# Reading a Nanobody Interface, Edit by Edit: A Binder for an M48 Family Metallopeptidase

## The starting design and how it sits

The target is an M48 family metallopeptidase from a Chloroflexota bacterium, possibly one domain of a longer protein. M48 enzymes are zinc-dependent proteases, and the target's H148 and E149 belong to their characteristic HExxH motif. The binder is a nanobody, numbered sequentially along the chain, as is the target.

Structures and outcomes alike are computed by a model; none was measured at the bench.

Target sequence: MPSPRTKPAGPETFTLTGADGATVQVRVVRSARRTKSIAAGWAGPGLIEVRAPLATSQREVKRAVEKLLPRLERSQARRPPPSDDEAERRAQQLNARHFGGQLAWQSIRFVSNQRSRYGSCTPGSGTIRISDRLRVVPVWVLDYVLMHELAHLREPNHSPAFWALVNRYPLAERARGFLLGMAHAGHLPHEEDDDAN

Starting binder sequence: QVQLQESGGGLVQPGGSLRLSCAASGRTFDIEAMSWFRQAPGKEREFVAVAARGGSITFYADSVQGRFTVSRDDAKNTVYLQMNSLKPEDTAVYYCAIRDGGGLSIHPRYWGQGTQVTVSA

In silico complex, binder last:
């Protein structure tokens, strides 16, 4: 590919091989405000975002990410999958924090038979279902999906009022980005969900 | 309901460039991601690129990384695909697609009719 000097369009990226042999994509964001340090974190499944000084060579960025990768992989692997009870507890915390404790629902469950969407809410029954694919995501992504489904208890449509509720969650935009990454990294054959929704 | 209209396809020589556009109309408040897919003759439709609302979060297929740029104008509900350094293997029908529901739909819900891109000497 052309060097950064000859191709101003397109993002700066490269790939690495993780500890398990899987391909990890790296996206580099450069900032004039950073003078010394390189920082990295997960931005989606198989995707690391690196923030680097403008003057840092791509080789230096790659070397830094290779050094950080074992730590990033360990932090992701240590998290136990959340239970239905933990999802319920987190929903209660979100309700208290963002809805004044005013929402009520019957149940929140992780489900394995919902392959076309990450979450759903039946407002009439108060039933919230969360794809078990979300057992392996950062908790702040799970919280976004919970916020989205809790907001449906007040706003059944994705109206401006609905988005005003969901966007009370400070990480909403980043979580949507994570979910987009997961959908495309997973690139799995779609099967029709007989019990979905 | 959302309707999608692609434009900008055509015939181009290898190494050339094209810019595709896709405008959405209808219930556009639900649009969380606008994406491009493509389908070559005899092959399955494949992902090309996606832009989230706001346009700052993007993903690309490996085969187009560094050559294609997706962008969107939320005020016009339009997504663009700038395709540079085109190759014969980029020949396909290019489809615009929309994911709604705040990113909670795993697959796109609405699809455009497609626009032909042909890269040929």
């Amino acid at each position: 590919m052309p060097s950064p000097r000859t191709k101003p369009a397109g993002p700066e990226t490269f790939t690495l091989t993780g500890a398990d042999g899987a391909t990890v994509q790296v996206r580099v964001v450069r900032s004039a405000r950073r003078t010394k340090s390189i920082a990295a974190g997960w931005a989606g499944p198989g995707l690391i975002e690196v923030r680097a000084p403008l003057a840092t060579s791509q080789r230096e960025v790659k070397r830094a990410v290779e050094k950080l990768l074992p730590r990033l992989e360990r932090s992701q692997a240590r998290r136990p999958p959340p239970s239905d009870d933990e999802a319920e507890r987190r929903a209660q915390q979100l309700n208290a924090r963002h809805f004044g404790g005013q929402l009520a629902w019957q149940s929140i469950r992780f489900v394995s038979n919902q392959r076309s969407r990450y979450g759903s809410c039946t407002p009439g029954s108060g039933t919230i279902r969360i794809s078990d694919r979300l057992r392996v995501v950062p908790v702040w992504v799970l919280d976004y999906v919970l916020m989205h489904e809790l907001a449906h208890l007040r706003e059944p449509n994705h109206s401006p009022a609905f988005w005003a509720l969901v966007n009370r969650y400070p990480l909403a935009e980043r979580a949507r980005g994570f979910l987009l990454g997961m959908a495309h990294a997973g690139h799995l054959p779609h099967e029709e969900d007989d019990d979905a929704n | 309901q959302v309707q999608l209209q692609e434009s900008g396809g055509g015939l181009v020589q290898p190494g050339g460039s094209l810019r595709l556009s896709c405008a959405a109309s209808g219930r556009t408040f639900d649009i969380e991601a606008m994406s491009w897919f493509r389908q070559a003759p005899g092959k399955e439709r494949e992902f090309v690129a996606v832009a989230a609302r706001g346009g700052s979060i993007t993903f690309y297929a490996d085969s187009v990384q560094g050559r294609f740029t997706v962008s969107r104008d939320d005020a016009k509900n339009t997504v663009y695909l700038q395709m540079n350094s085109l190759k014969p293997e980029d020949t396909a029908v290019y489809y615009c697609a929309i994911r709604d529901g705040g990113g909670l739909s795993i697959h796109p819900r609405y699809w455009g009719q497609g626009t032909q891109v042909t890269v040929s000497a």

In the starting model, CDR3 does much of the work. Binder L104 and I106 pair backbone to backbone with target Y118 and S116, and the L104 side chain rests against V145 and H148. The backbones of G101 and G102 hydrogen-bond to H148 and Y144. In CDR1, D30 hydrogen-bonds to H158 and E32 forms a salt bridge with R176. In CDR2, V50 and F59 cover a largely nonpolar patch around L180. Each round below edits the current lead, meaning the best design so far.

## 1. Round 1: F29I and G101L

Relative to the current lead, F29I with G101L was predicted to leave the association with the target about the same. Neither edit was carried forward. F29, in CDR1, had only a light contact with target H158, and I29 had no lasting one. In CDR3, G101 gave up its backbone hydrogen bond to H148, while the new leucine lay against R176. The binder's E32 lost its salt bridge with that same arginine, and the G102 backbone switched from Y144 to H148 and H158. Gains and losses may simply have offset each other.

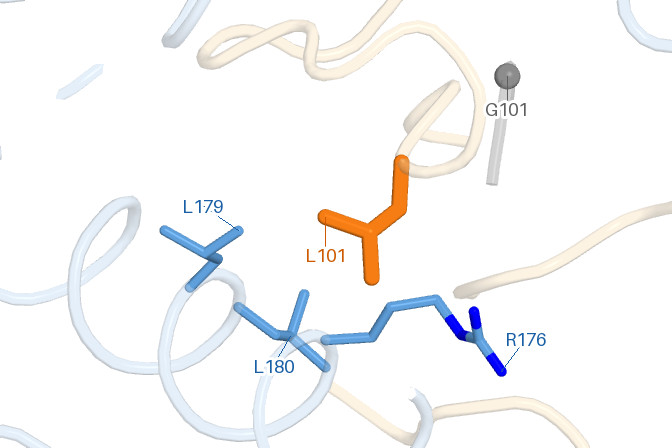
G101L, with the old binder laid onto the new pose: old side chain in gray, new one in orange, and target residues R176, L179 and L180 in blue. Dashes in these pictures mark polar contacts in a single prediction; the description keeps to bonds found in a majority of the models.

## 2. Round 2: D30Y and G101D

Versus the current lead, the D30Y and G101D variant is predicted to be the stronger binder. Both edits were carried forward. D30, in CDR1, had met only H158. Y30 instead lay against W163 and R176 and hydrogen-bonded to E173 and R176. In CDR3, D101 kept the backbone hydrogen bond to H148 that G101 had made. L104 also gained contact with Y118. Tyrosine offers both an aromatic ring and a hydroxyl, which probably suits this mixed patch of ring and charge, though the pair was not separated.

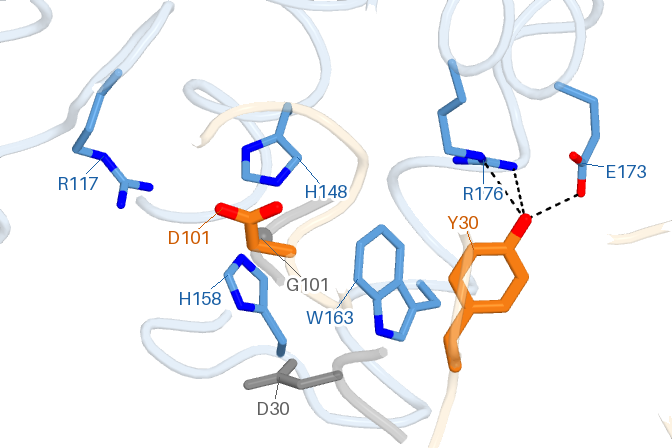
D30Y and G101D, with target residues R117, H148, H158, W163, E173 and R176.

## 3. Round 3: G102L and G103W

The predicted affinity class for G102L with G103W was badly compromised, so the current lead stood. Both positions are in CDR3. G102 had supplied a backbone hydrogen bond to target Y144, and G103 had lightly met Y118 and L179. With leucine and tryptophan there, the model could not settle on a reliable placement, so no new contacts can be read. Two bulky side chains probably had no room where glycines had fitted closely, but the round cannot say which did more harm.

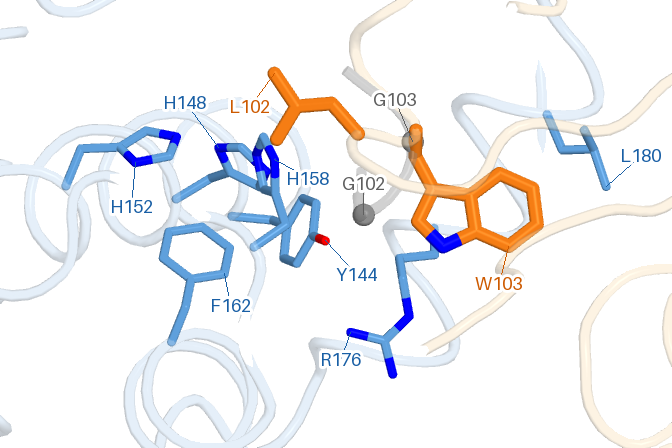
G102L and G103W, with target residues including Y144, H148, H158, R176 and L180.

## 4. Round 4: G102Y and I106L

Relative to the current lead, G102Y with I106L was predicted to weaken the association with the target. Neither was kept. Y102 lay against R176, but the backbone hydrogen bond from 102 to Y144 disappeared, as did the one from D101 to H148. L106 kept its backbone pairing with S116 and its contact with Y118, and added A183. R99 also gained a hydrogen bond to H184. The large ring at 102 may have pushed the loop's backbone away from its partners.

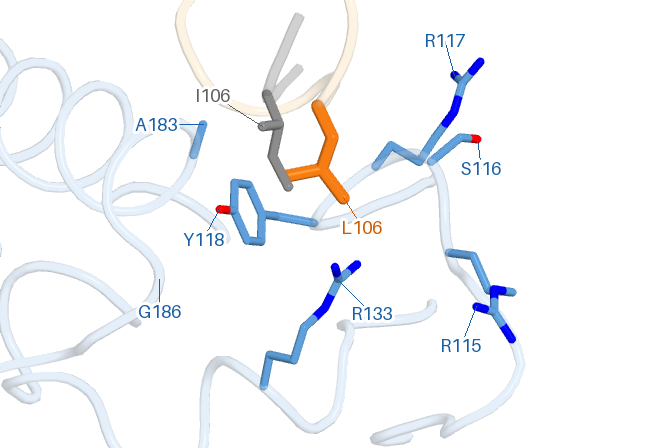
I106L, with target residues including R115, S116, R117, Y118, R133 and A183.

## 5. Round 5: D101A and L104G

Versus the current lead, the D101A and L104G variant is predicted to be a much weaker binder. It was set aside. In the lead, the D101 backbone hydrogen-bonded to H148, while L104 paired with the Y118 backbone and nestled among Y118, G119, V145 and H148. The edited loop had no dependable modelled position. Glycine has no side chain to fill leucine's nonpolar site, a likely part of the loss, but D101A changed at the same time.

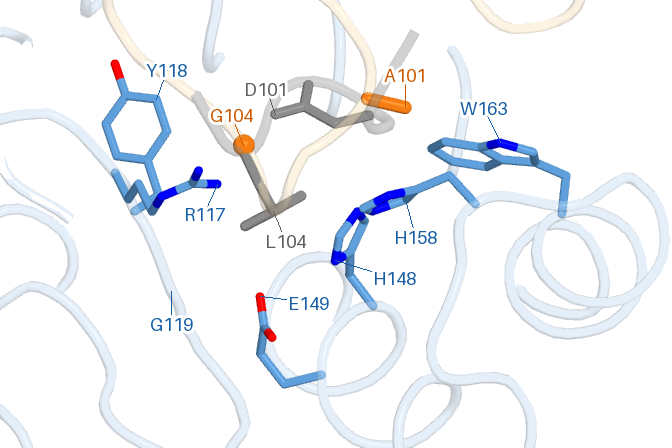
D101A and L104G, with target residues including R117, Y118, G119, H148 and W163.

## 6. Round 6: I57V and I106V

The predicted affinity class for I57V with I106V was improved, and both edits entered the current lead. I57, in CDR2, had grazed target R27 and G177; V57 held no lasting contact. In CDR3, V106 kept what I106 had: backbone pairing with S116 and contact with S116 and Y118. Nearby, L104 gained contact with Y144. These small differences do not really explain the gain, and the two edits share it.

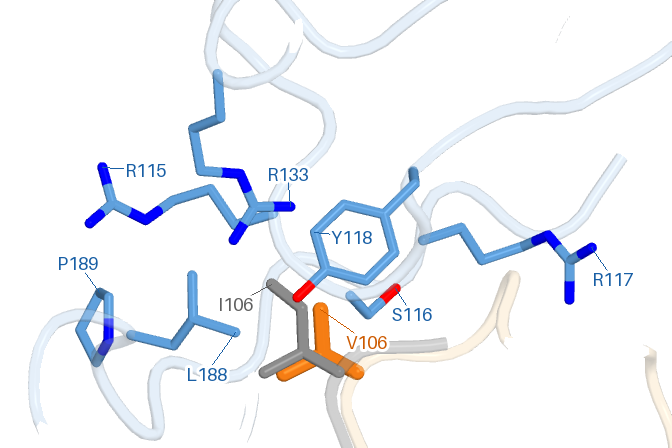
I106V, with target residues including R115, S116, R117, Y118, R133 and P189.

## 7. Round 7: Y30D and D101W

Relative to the current lead, Y30D with D101W was predicted to weaken the association with the target severely. Neither was kept. D30 retained contact with W163 but lost everything Y30 had shared with E173 and R176. D101 had formed a salt bridge with R117 and a backbone hydrogen bond to H148; W101 only brushed H148, W163 and R176. The whole pose shifted, and contacts from G102 and L104 to Y144 and from S105 to R117 went too. Tryptophan carries no charge to answer R117, which probably contributed.

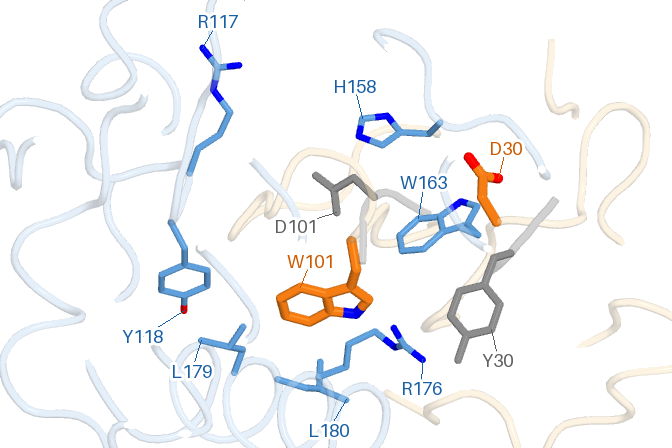
Y30D and D101W, with target residues including R117, H158, W163, R176 and L180.

## 8. Round 8: D101E and L104H

Versus the current lead, the D101E and L104H variant is predicted to be a far weaker binder. The lead was unchanged. D101 had bridged to R117, and L104 had sat among Y118, G119, Y144, V145 and H148. Neither replacement had a trustworthy modelled position. Glutamate keeps the negative charge, so losing charge cannot be the reason here. Histidine is more polar than leucine and may suit the 104 site poorly, though glutamate's extra length could also matter.

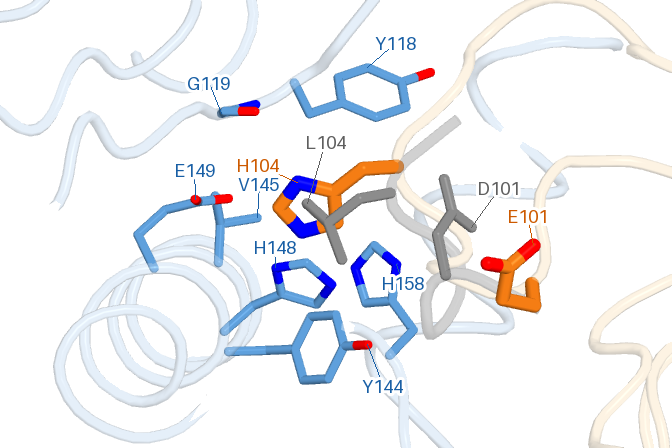
D101E and L104H, with target residues including Y118, G119, Y144, V145 and H148.

## 9. Round 9: D100E and L104I

The predicted affinity class for D100E with L104I was essentially unaltered, and the lead kept its own residues. In CDR3, D100 had lightly met H158 and W163; E100 met only W163. I104 kept its backbone pairing with Y118 and its contact with G119, V145 and H148, and added R117, but no longer reached Y144. Y30 lost its contact with the R176 side chain, and D101 its salt bridge with R117. Isoleucine is nonpolar and the same size as leucine, which may be why it could stand in.

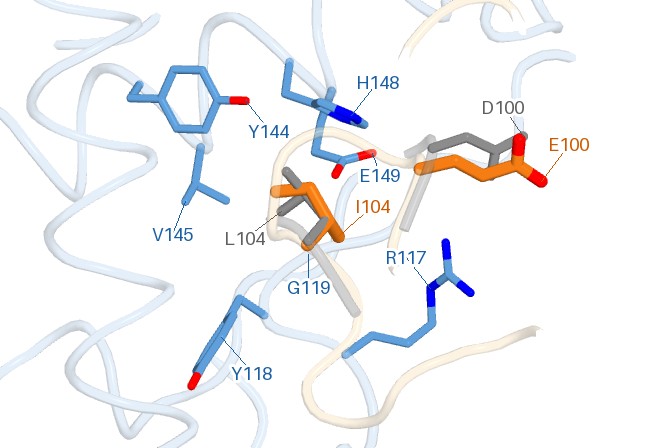
D100E and L104I, with target residues including R117, Y118, G119, V145 and H148.

## 10. Round 10: F59Y and G102A

Relative to the current lead, F59Y with G102A was predicted to weaken the association with the target. Neither was carried forward. In CDR2, F59 had covered L180 and G181; Y59 covered L47 and G181 instead. The backbone at 102 now hydrogen-bonded to H158 rather than Y144. D62 gained a hydrogen bond to Q25, but Y30 lost R176 and D101 lost H148. Even alanine's small methyl may be unwelcome at 102, though F59Y could share the blame.

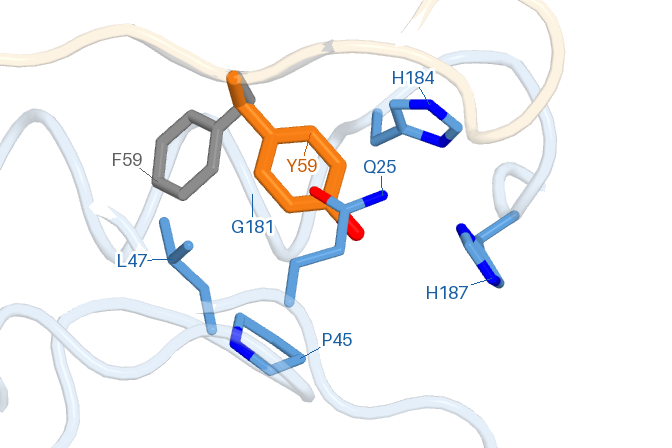
F59Y, with the old binder laid onto the new pose and target residues including Q25, L47, G181 and H184.

## 11. Round 11: R99I and D101S

Versus the current lead, the R99I and D101S variant is predicted to be a far weaker binder. It was dropped. R99, at the start of CDR3, had light contact with L180, A183 and H184, and D101 had its salt bridge with R117. The model gave neither new residue a reliable position. Serine has no charge to pair with R117, a plausible cause, but the simultaneous loss of R99 leaves this open.

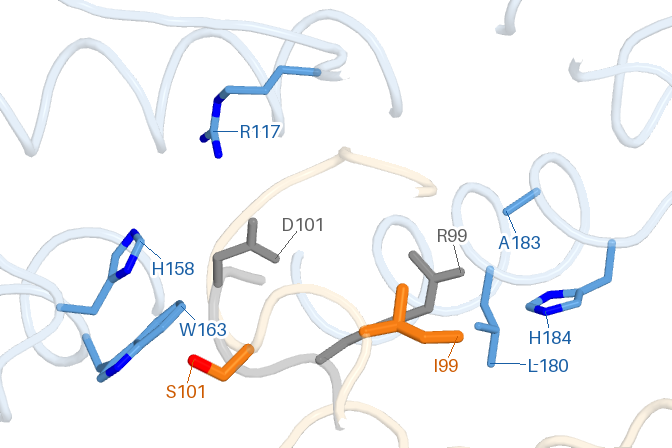
R99I and D101S, with the variant laid onto the earlier design's pose and target residues including R117, W163, L180 and H184.

## 12. Round 12: F29Y and A52V

The predicted affinity class for F29Y with A52V was strongly compromised. The lead stayed as it was. F29 had rested on S159 and P160; Y29 kept only P160. In CDR2, A52 had hardly met L180, whereas V52 sat firmly against it. E32 regained its salt bridge with R176, but Y30 lost that arginine and F59 lost L180. The larger valine may have taken F59's place on L180.

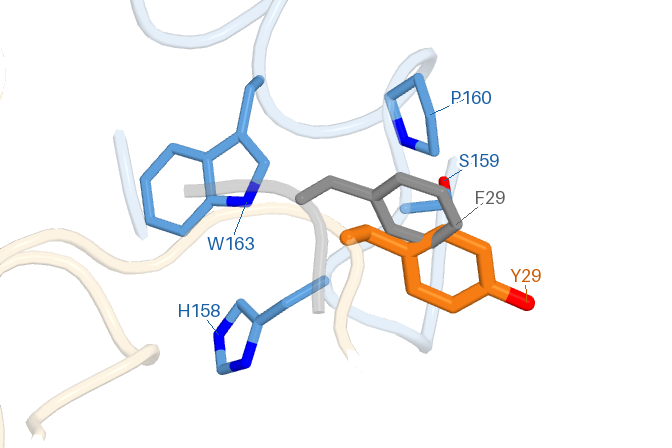
F29Y, with target residues H158, S159, P160 and W163.

## 13. Round 13: F29E and Y30L

Relative to the current lead, F29E with Y30L was predicted to weaken the association with the target. Both were left behind. E29 lost F29's contact with S159 and P160. L30 only grazed H158, where Y30 had engaged W163, E173 and R176. E32 again bridged to R176, and H107 lost H190. Leucine's side chain cannot hydrogen-bond, so it could not replace tyrosine's polar links.

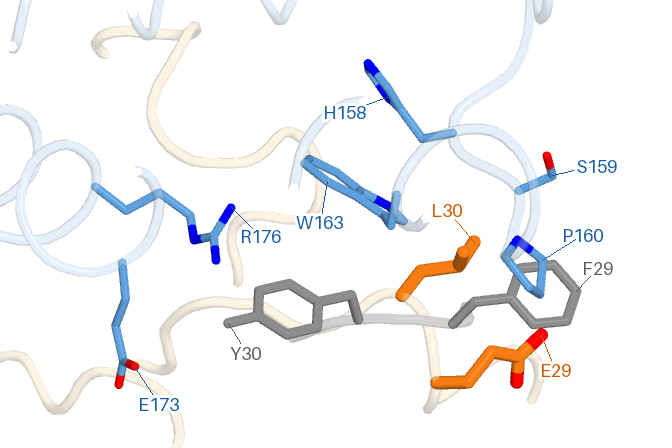
F29E and Y30L, with target residues H158, S159, P160, W163, E173 and R176.

## 14. Round 14: G103D and L104I

Versus the current lead, the G103D and L104I variant is predicted to be a much weaker binder. It was not kept. G103 had touched Y118 and L179 lightly, and L104 had filled its usual nonpolar site. The edited loop could not be placed with confidence. L104I had done little harm beside D100E, so suspicion falls on the charged aspartate at 103, without proof.

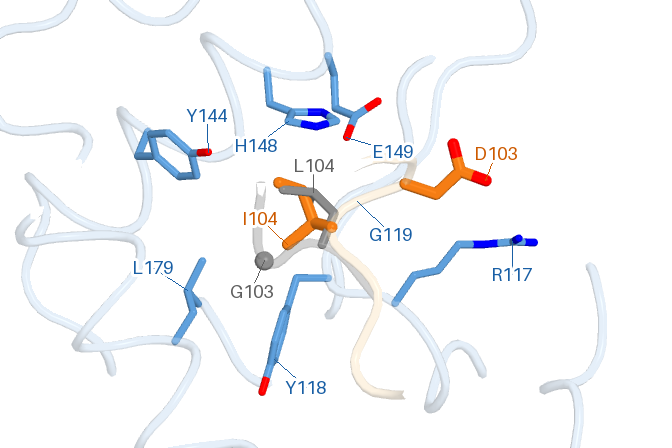
G103D and L104I, with target residues including R117, Y118, Y144, H148 and L179.

## 15. Round 15: V50L and V106W

The predicted affinity class for V50L with V106W was compromised, and the lead was retained. In CDR2, L50 kept V50's contact with L180 but lost H184. W106 held the backbone pairing with S116 and spread across R115, S116, R117, Y118 and R133. F37 gained L188, and H107 moved from H190 to P189. The contacts do not explain the decline: W106 touched more of the target, yet the design fared worse.

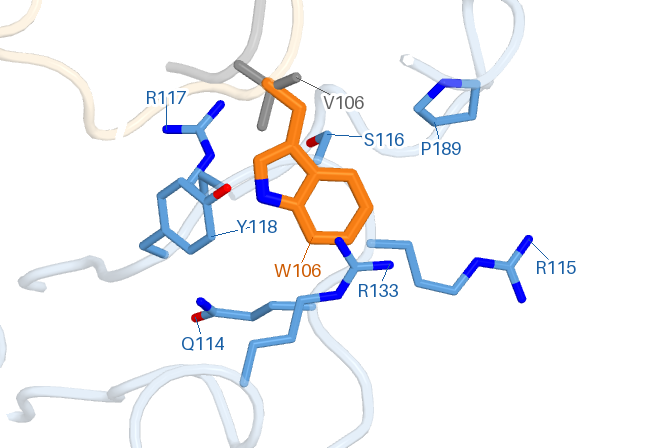
V106W, with target residues including R115, S116, R117, Y118, R133 and P189.

## 16. Round 16: A52I and L104Y

Relative to the current lead, A52I with L104Y was predicted to weaken the association with the target greatly. Neither was adopted. A52 had made only slight contact with L180, while L104 was central to the CDR3 interface. No dependable arrangement emerged for either replacement. Tyrosine is larger and more polar than leucine, so it may not fit the 104 site, but A52I could also have contributed.

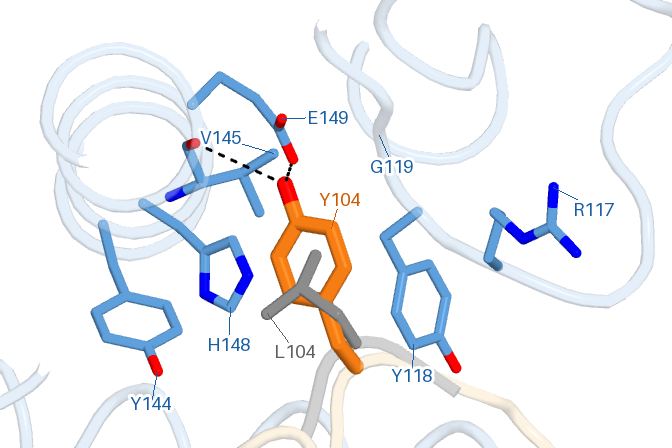
L104Y, with target residues including R117, Y118, Y144, V145 and H148.

## 17. Round 17: A33S and Y110H

Versus the current lead, the A33S and Y110H variant is predicted to be the stronger binder. Both edits joined the lead. In CDR1, S33 stayed against L180, just as A33 had. At the end of CDR3, neither Y110 nor H110 had a lasting target contact. H107 moved from H190 to P189. The contacts leave this gain unexplained, and the pair was not split.

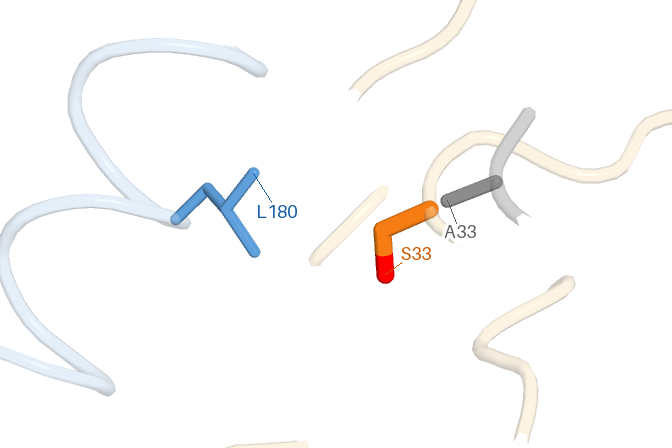
A33S, with target residue L180.

## The final design

The last lead is the best design overall, and is predicted to be far stronger than the start. It carries D30Y, A33S, I57V, G101D, I106V and Y110H.

Final binder sequence: QVQLQESGGGLVQPGGSLRLSCAASGRTFYIESMSWFRQAPGKEREFVAVAARGGSVTFYADSVQGRFTVSRDDAKNTVYLQMNSLKPEDTAVYYCAIRDDGGLSVHPRHWGQGTQVTVSA

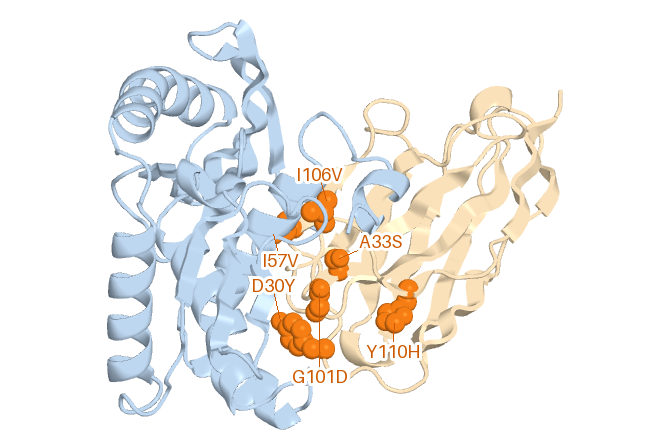
The whole final complex, with the target in pale blue, the binder in pale orange, and the side chains that differ from the start as orange spheres.

## What this target wants from a binder

All of this is what the predictions favor, and since edits always came in pairs, most lessons are shared ones.

CDR3 carries the interface. Position 104 wants a medium-sized nonpolar side chain for the site formed by Y118, G119, Y144, V145 and H148. Leucine served best; isoleucine held up in one pairing and not in another; glycine, histidine and tyrosine all appeared in large losses. Position 106 favors valine, with leucine and tryptophan both in weaker designs. Position 101 favors aspartate, which can bridge to R117; alanine, tryptophan, glutamate and serine all came with large losses. Keep glycine at 102 and 103, since every replacement tried in the improved designs coincided with a decline.

In CDR1, position 30 favors tyrosine, which meets W163 and R176; going back to aspartate, or to leucine, went with weaker predictions. Phenylalanine at 29 is the safer choice, and serine at 33 is acceptable against L180. In CDR2, retain V50, A52 and F59 around L180 and H184.

Avoid bulk at 52, 102 and 103, and avoid polar or missing side chains at 104. Above all, do not equate more contact with better binding: the tryptophan at 106 touched more of the target in a design that ranked lower.